The starting design is a 78-residue helical minibinder set against NirD, the small subunit of a nitrite reductase from Actinomycetota. Nothing here is measured in a lab: every structure is a prediction, and every effect is called from computation.

Target sequence: MIEVCAVDDVPLGEGRAATVAQRRIAIFHADSGWYALEDGCPHLGGPLSDGILADHCVVCPLHDRRFDLASGEALTDGEGVTAHRVEVRGDRVCVELAPARALASAA

Starting binder sequence: GPSPEALRLMERFLNYLEGGKYDEAFEVVKKLLEEAEDKAPVGLFMRNYPFAKKNLSREQLKELRKIYFEKVDYFDRQ

A model of the two together, with the target as the first chain:
């Protein structure tokens, strides 16, 4: 687990970008809890941290692609994004990074 | 693409934000969403959401997000 930010750094209903172990991730504070995804949308790399947040999904600001906050799966057509594990400890947001998908994209 | 009216409303939204007239910006972009006849103005709002997020209040953003998803869901069923 890597500490990323304070809880107060991400108000309810917002996302925030962070760099963790040289990876750009998006932290989301939804009504149902905290979530983390890889920040780049697969299509054109749009920052999901700037997307429109619902309780269960985020909408990419460059296109109308939707991603499930818990799993990172695409709720529309296309490829999903990597989801990371989030844990709040006191007033700190901590993340456990999932393995990167780089091996698949290298083919 | 977006109609000329939708483009004018978005331009007014951005101009109000630049002038620090945040309540006026909110009303104009809310009108853009409410008057949408297809997904084009909804997509225009989505692409400019970061400017709303940066400048509008949490309550205003919550209302805009509600209207946004209602409109997207409506047009997806057409």
């Amino acid at each position: 687990m890597i500490e990323v930010c304070a809880v107060d750094d991400v108000p309810l209903g917002e996302g925030r970008a962070a760099t963790v172990a040289q990876r750009r991730i998006a932290i989301f504070h939804a009504d149902s809890g905290w979530y983390a995804l890889e920040d780049g949308c697969p299509h054109l790399g749009g920052p999901l941290s700037d997307g429109i947040l619902a309780d269960h999904c985020v909408v990419c600001p460059l296109h109308d692609r939707r991603f499930d906050l818990a799993s990172g799966e695409a709720l529309t057509d296309g490829e999903g994004v990597t989801a990371h594990r989030v844990e709040v400890r006191g007033d700190r947001v901590c993340v456990e990074l999932a393995p990167a998908r780089a091996l698949a994209s290298a083919a | 693409g977006p109609s000329p009216e939708a483009l004018r409303l978005m331009e007014r939204f951005l101009n109000y934000l630049e002038g620090g007239k945040y309540d006026e910006a909110f009303e104009v972009v809310k009108k853009l969403l409410e008057e949408a006849e297809d997904k084009a103005p909804v997509g225009l709002f989505m692409r400019n959401y970061p400017f709303a997020k940066k400048n509008l209040s949490r309550e205003q953003l919550k209302e805009l997000r509600k209207i946004y998803f209602e409109k997207v869901d409506y047009f997806d069923r057409q």

The binder sits on the target through its third and fourth helices. Its Phe45, Met46, Tyr49, Arg65, Tyr68 and Phe69 gather around target Ile52, and Met46, Tyr68 and Phe69 also reach target Val59. Around this nonpolar patch, binder Lys39, Lys53 and Asp73 form salt bridges with target Asp64, Asp50 and Arg66, respectively. Each step mutates the best design so far, called the parent. Mutations are always in the binder, and target residues are labelled as such.

Step 1 puts serine in place of Lys53. The predicted verdict is destabilizing for binding. The lysine, on the third helix, lies against target Glu14, hydrogen-bonds to the backbone of target Gly15 and Ser49, and pairs with target Asp50. Serine only grazes target Glu14, and is probably too short to serve this acidic site even though it is polar.

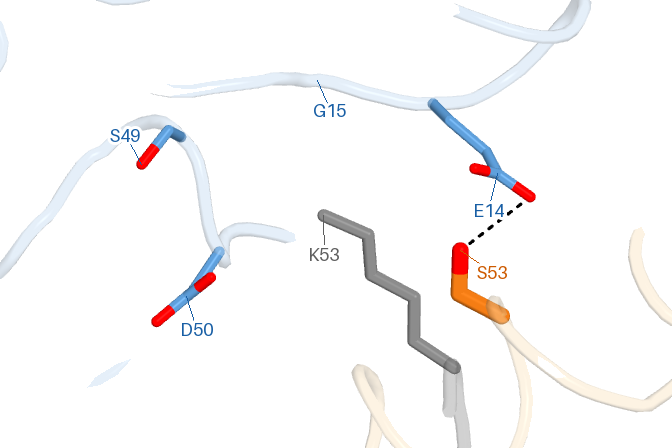
Serine in place of Lys53 near target Glu14, Gly15, Ser49 and Asp50, with the old side chain gray, the new one orange and target residues blue. Only one of the repeated predictions is pictured each time, with dashes for its possible hydrogen bonds; only those that persist from model to model count as bonds in the text.

Step 2 tries threonine in place of Phe45, on the third helix. With this mutation, the complex is expected to form less readily. The phenyl ring rests on target Ile52, which threonine hardly reaches. Binder Met46 also loses touch with target Asp64. A new salt bridge from binder Asp76 to target Arg66 apparently cannot make up for the lost packing.

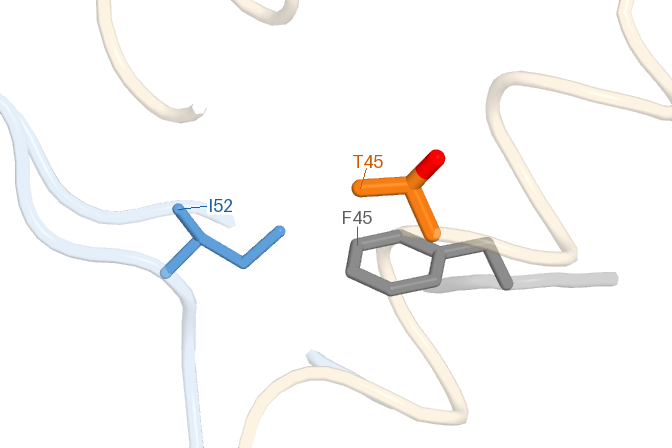
Threonine in place of Phe45, with target Ile52.

Step 3 has arginine in place of Phe69, on the fourth helix. In silico, affinity falls far below the parent's. The phenylalanine covers target Ile52, Leu53, Ala54, Val59 and Arg66, while the variant cannot be placed with confidence. A positive charge is likely unwelcome on a largely nonpolar surface bordered by another arginine.

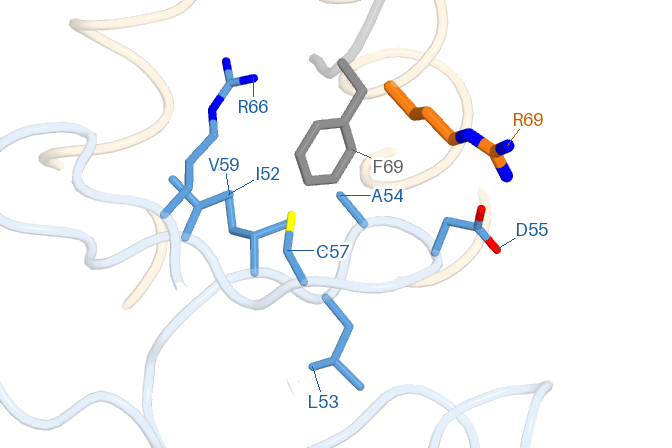
Arginine in place of Phe69, with target Ile52, Leu53, Ala54, Val59 and Arg66.

Step 4 puts leucine in place of Lys53. The change is predicted to be strongly destabilizing for binding, and no reliable pose emerges. Leucine has nonpolar bulk but no amine for target Asp50 or the nearby backbone oxygens. Read alongside serine, it suggests that the charged tip of lysine matters here.

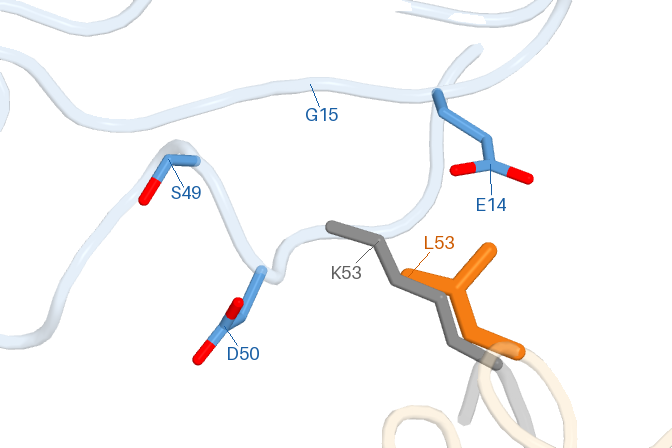
Leucine in place of Lys53, with target Glu14, Gly15, Ser49 and Asp50.

Step 5 combines serine in place of Lys39, lysine in place of Pro50 and lysine in place of Arg58. The modelled complex forms about as readily as before, and the parent stays. Position 39 gives up its salt bridge to target Asp64, position 50 loses its faint touch on target Asp50, and position 58 loosens from target Pro11. Binder Phe69 also slips off target Arg66. These contacts seem dispensable, although opposing effects could cancel within the set.

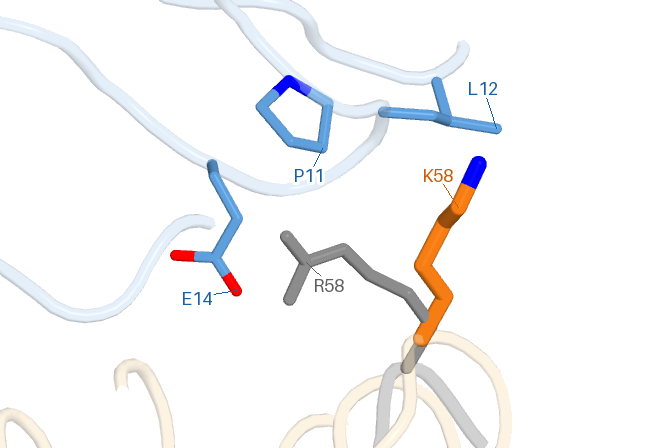
Lysine in place of Arg58, with target Pro11, Leu12 and Glu14.

Step 6 tries tryptophan in place of Tyr68, on the fourth helix. Computed affinity declines relative to the parent. The tyrosine lies against target Ile52 and Val59, and with tryptophan the binder's placement becomes uncertain. The larger ring may not fit that space, though there is no trustworthy pose to confirm it.

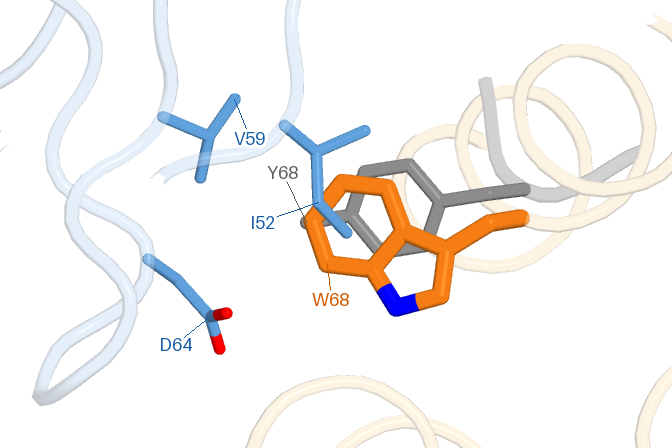
Tryptophan in place of Tyr68, with target Ile52, Val59 and Asp64.

Step 7 brings lysine in place of Arg47, glutamate in place of Lys53 and glycine in place of Arg65. The predicted verdict is severely destabilizing, with no dependable pose. In the parent, Arg47 only brushes target Pro61 and Leu62, while Arg65 lies on target Gly13 and Ile52. Glycine removes that side chain and tends to weaken a helix, and glutamate brings negative charge to the acidic site of Lys53. Either could hurt, and this step cannot separate the mutations.

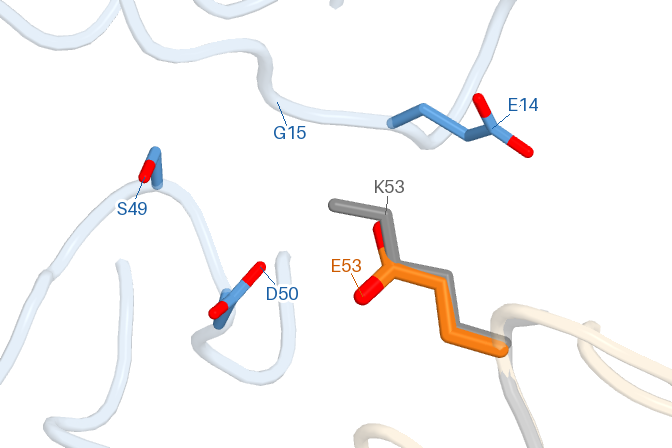
Glutamate in place of Lys53, with the variant laid onto the parent's pose beside target Glu14, Gly15, Ser49 and Asp50.

Step 8 puts valine in place of Tyr49, on the third helix. The complex is expected to form far less readily. The tyrosine ring lies over target Gly51 and Ile52, and the variant finds no convincing position. Valine is short and branches next to the backbone, so it probably cannot cover the same stretch of loop.

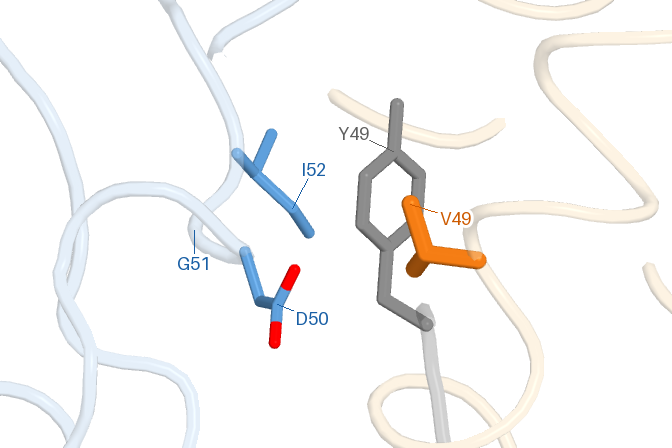
Valine in place of Tyr49, with target Asp50, Gly51 and Ile52.

Step 9 has leucine in place of Met46, on the third helix. In silico, affinity improves greatly, and this variant becomes the parent. Leucine keeps the methionine's packing on target Ile52, Val59, Pro61 and Asp64 and drops the contact with target His63. The contacts alone do not explain so large a gain. A less flexible side chain may settle into the site at lower cost.

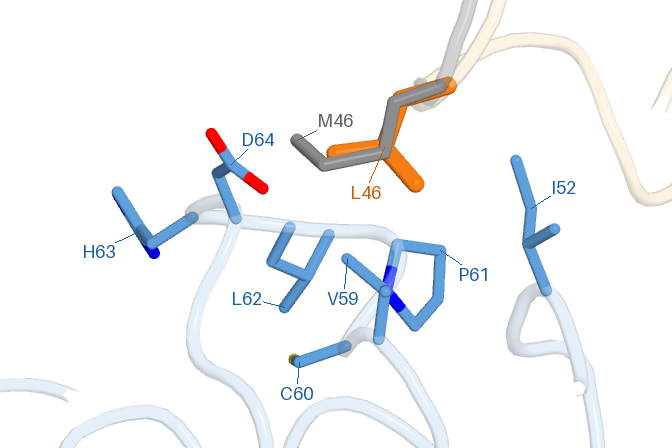
Leucine in place of Met46, with target Ile52, Val59, Pro61, His63 and Asp64.

Step 10 tries methionine in place of Arg65, on the fourth helix. The prediction is heavily destabilizing for binding. In the current parent, the arginine lies along target Gly13 and Ile52 and hydrogen-bonds to the backbone of that glycine. The variant has no well-defined pose. Methionine can imitate the nonpolar stem of arginine but not its charged, hydrogen-bonding head, which therefore looks important.

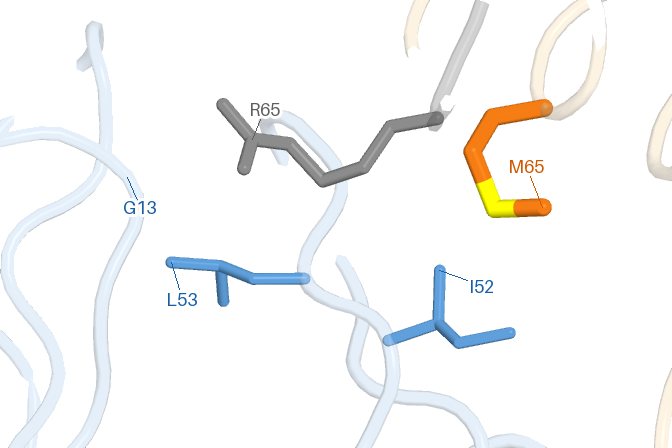
Methionine in place of Arg65, with target Gly13, Ile52 and Leu53.

Step 11 combines arginine in place of Leu46, lysine in place of Pro50 and lysine in place of Val72. The modelled complex forms more readily, and all three mutations carry forward. Arg46 keeps the leucine's packing and adds a hydrogen bond to the backbone of target Pro61. Lys50 rests on target Asp50, as the proline does in the parent. On the fourth helix, where valine scarcely meets target Arg66, Lys72 lies against it despite the like charge and forms a salt bridge with target Asp64.

Elsewhere, binder Tyr49 leaves target Gly51 and hydrogen-bonds to target Glu14, which also gains a salt bridge from binder Arg65. Binder Asp76 comes close to the like-charged target Asp64. Added positive charge plausibly suits this acidic surface, but no single mutation can take the credit.

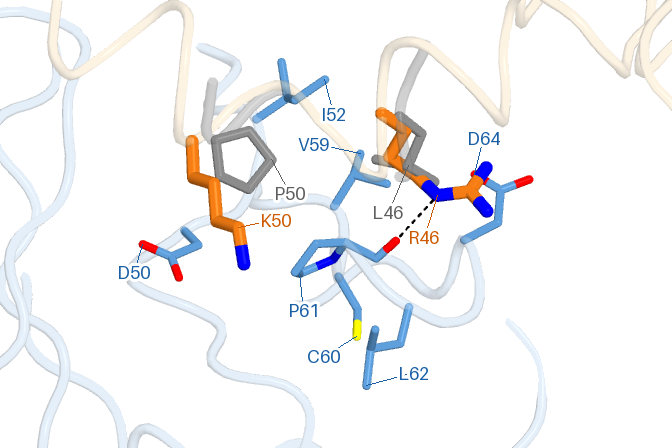
Arginine in place of Leu46 and lysine in place of Pro50, with target Asp50, Ile52, Val59, Pro61 and Asp64.

Step 12 brings methionine in place of Leu61, isoleucine in place of Lys72 and asparagine in place of Asp73. Computed affinity drops below the parent's. Position 61 only skims target Glu14 either way. Ile72 loses the salt bridge to target Asp64, and Asn73 offers target Arg66 a hydrogen bond where there was a salt bridge. Binder Lys39 picks up target Asp64 and binder Tyr49 returns to target Gly51, apparently without compensating. The lost charge pairs are the likely cause, though their shares are unknown.

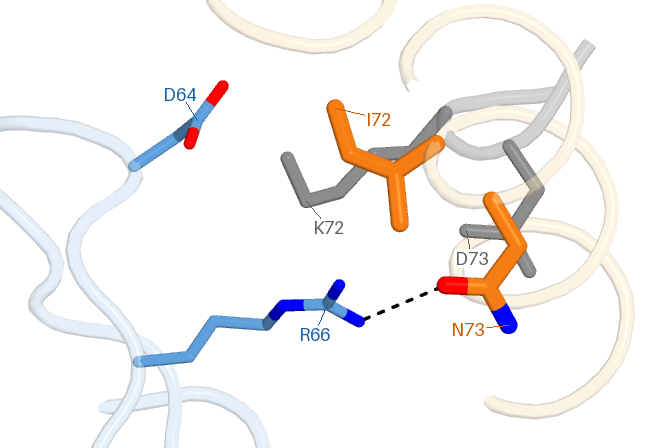
Isoleucine in place of Lys72 and asparagine in place of Asp73, with target Asp64 and Arg66.

Step 13 puts glutamate in place of Lys53, this time alone. The predicted verdict is strongly destabilizing. Glutamate still touches target Glu14, now as a like charge, and the bonds to target Gly15, Ser49 and Asp50 disappear. Binder Tyr49 and Arg65 also lose their polar links to target Glu14, and Arg65 lifts off target Gly13. Reversing this charge seems to unsettle the whole neighborhood.

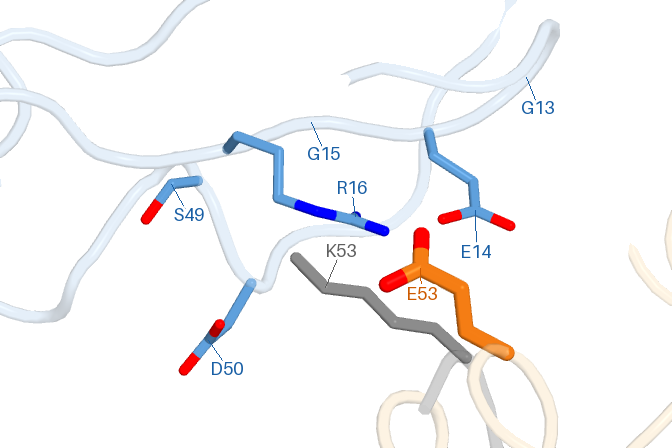
Glutamate in place of Lys53, with target Glu14, Gly15, Ser49 and Asp50.

Step 14 tries tryptophan in place of Tyr49. The complex is expected to form much less readily. Tryptophan stays on target Ile52 but trades the hydrogen bond to target Glu14 for one to the backbone of target Gly51. Binder Arg65 loses target Gly13 and its salt bridge to target Glu14, while binder Lys72 gains packing on target Asp64. The new contacts appear to be worth less than the network around the glutamate.

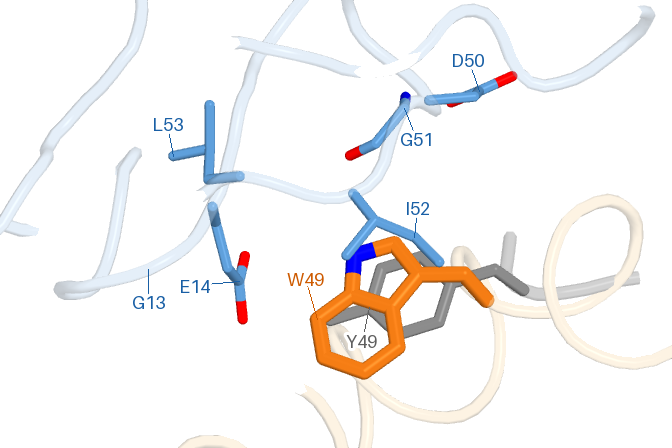
Tryptophan in place of Tyr49, with target Gly13, Glu14, Gly51 and Ile52.

Step 15 has methionine in place of Tyr49. In silico, affinity declines steeply, and the pose is left unresolved. Methionine is long enough that it might reach target Ile52, but it has neither a flat ring nor a hydroxyl for target Glu14. Together with valine and tryptophan, it suggests that nonpolar character alone is not enough here.

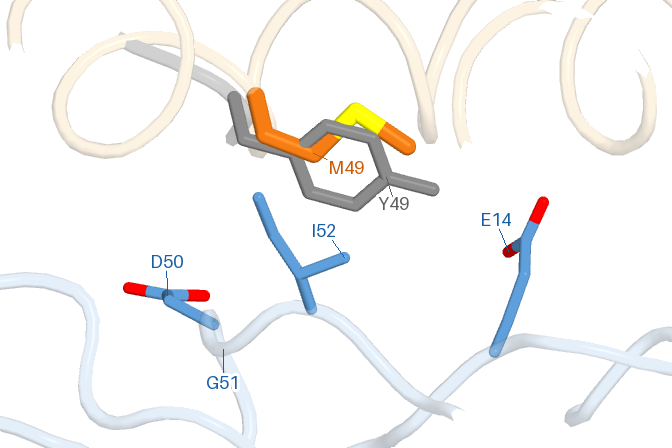
Methionine in place of Tyr49, with target Glu14, Asp50, Gly51 and Ile52.

Step 16 puts tryptophan in place of Phe69. The change is predicted to stabilize binding, and the variant becomes the parent. Tryptophan retains the packing on target Ile52, Leu53, Ala54, Val59 and Arg66, extends to target Cys57, and hydrogen-bonds to the backbone of target Leu53. Binder Tyr68 also regains contact with target Val59. Unlike arginine, the indole presumably supplies a hydrogen-bond donor while keeping the surface under an uncharged ring.

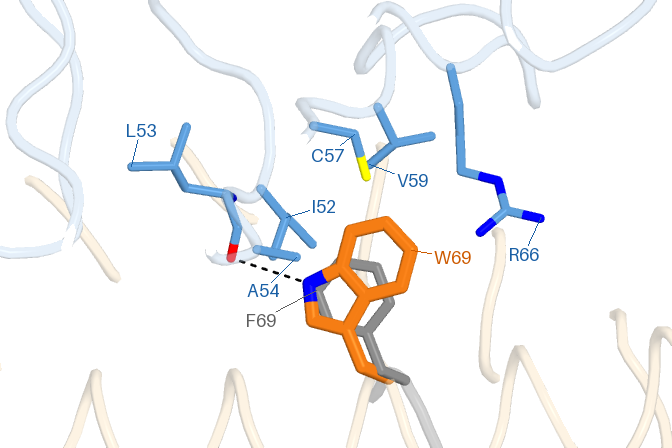
Tryptophan in place of Phe69, with target Ile52, Leu53, Ala54, Cys57, Val59 and Arg66.

Step 17 tries tryptophan in place of Tyr49 on this new parent. The modelled complex forms less readily. Tryptophan keeps target Ile52 but loses the tyrosine's packing and hydrogen bond with target Glu14. Binder Arg65 exchanges its salt bridge to that glutamate for a hydrogen bond to the backbone of target Gly13. The penalty is milder than in step 14, but the same links break, which supports a role for the tyrosine hydroxyl.

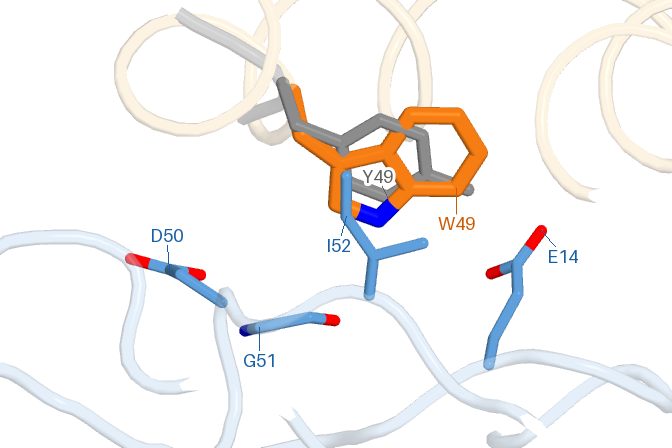
Tryptophan in place of Tyr49, with target Glu14, Asp50, Gly51 and Ile52.

Step 18 combines histidine in place of Arg46, glutamine in place of Arg47 and phenylalanine in place of Lys72. Computed affinity falls far short of the parent's. His46 keeps much of the packing but leaves target Asp64, and it bonds to the backbone of target Val59 rather than target Cys60 and Pro61. Position 47 remains marginal, beside target Pro61. Phe72 lies on target Val59, Asp64 and Arg66 but cannot form a salt bridge.

Farther off, binder Lys50 and Lys53 both let go of target Asp50, and Lys53 loses target Ser49, although binder Asp76 gains a salt bridge to target Arg66. Removing so much positive charge may be the problem, but the blame cannot be divided.

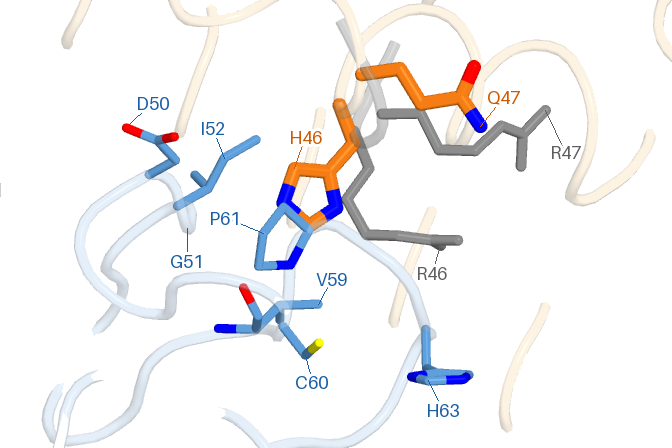
Histidine in place of Arg46 and glutamine in place of Arg47, with target Ile52, Val59, Cys60 and Pro61.

Step 19 brings methionine in place of Arg46, tryptophan in place of Leu61 and leucine in place of Arg65. The predicted verdict is severely destabilizing, and no credible pose remains. Methionine cannot make the arginine's hydrogen bonds to the target backbone, leucine cannot pair with target Glu14, and tryptophan adds bulk where the binder only grazes that glutamate. Step 10 makes the loss of Arg65 a reasonable suspect, without isolating it here.

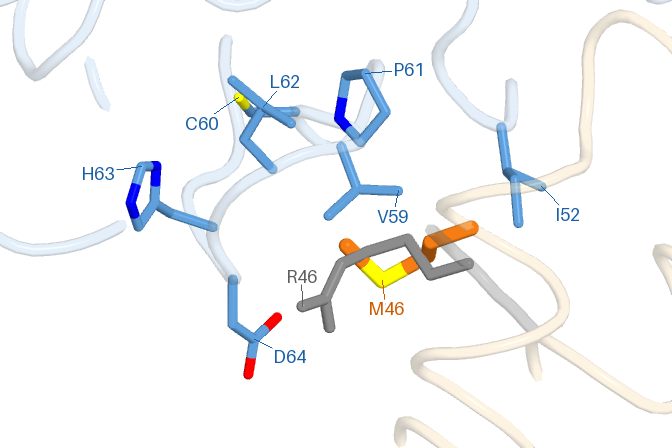
Methionine in place of Arg46, with the variant laid onto the parent's pose beside target Ile52, Val59, Cys60, Pro61 and Asp64.

The best design overall is the one from step 16. It differs from the start by arginine in place of Met46, lysine in place of Pro50, tryptophan in place of Phe69 and lysine in place of Val72. Its interface is modelled with confidence, and its predicted binding is far better than the starting design's.

Final binder sequence: GPSPEALRLMERFLNYLEGGKYDEAFEVVKKLLEEAEDKAPVGLFRRNYKFAKKNLSREQLKELRKIYWEKKDYFDRQ

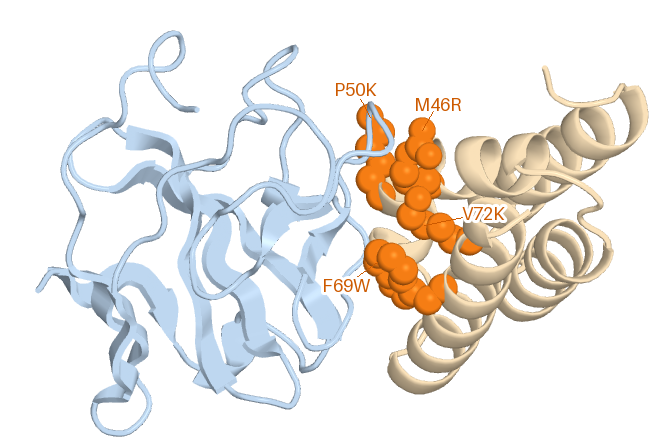
The whole final complex, with the target pale blue, the binder pale orange and the side chains that differ from the start as orange spheres.

For this target, the predictions favor a binder that covers target Ile52 and Val59 with well-fitted side chains and meets the surrounding acids with positive charge. The cover comes from binder Phe45, Tyr49, Tyr68 and Trp69. Tryptophan helps at 69, where it also bonds to the target backbone, but hurts at 49 and 68, and position 49 prefers tyrosine to every alternative tried. At 46, leucine is strongly preferred to methionine, and arginine serves in the company of Lys50 and Lys72.

Around that center, the predictions favor binder Lys53 for target Asp50 and the neighboring backbone, and binder Arg65 for target Gly13 and Glu14. Binder Lys72 and Asp73, facing target Asp64 and Arg66, look useful too, though they are only tested in combinations. The changes to avoid are shrinking the rings at 45 or 49, putting arginine at 69, and removing the positive charge at 65 or 53, where reversing it is also heavily penalized.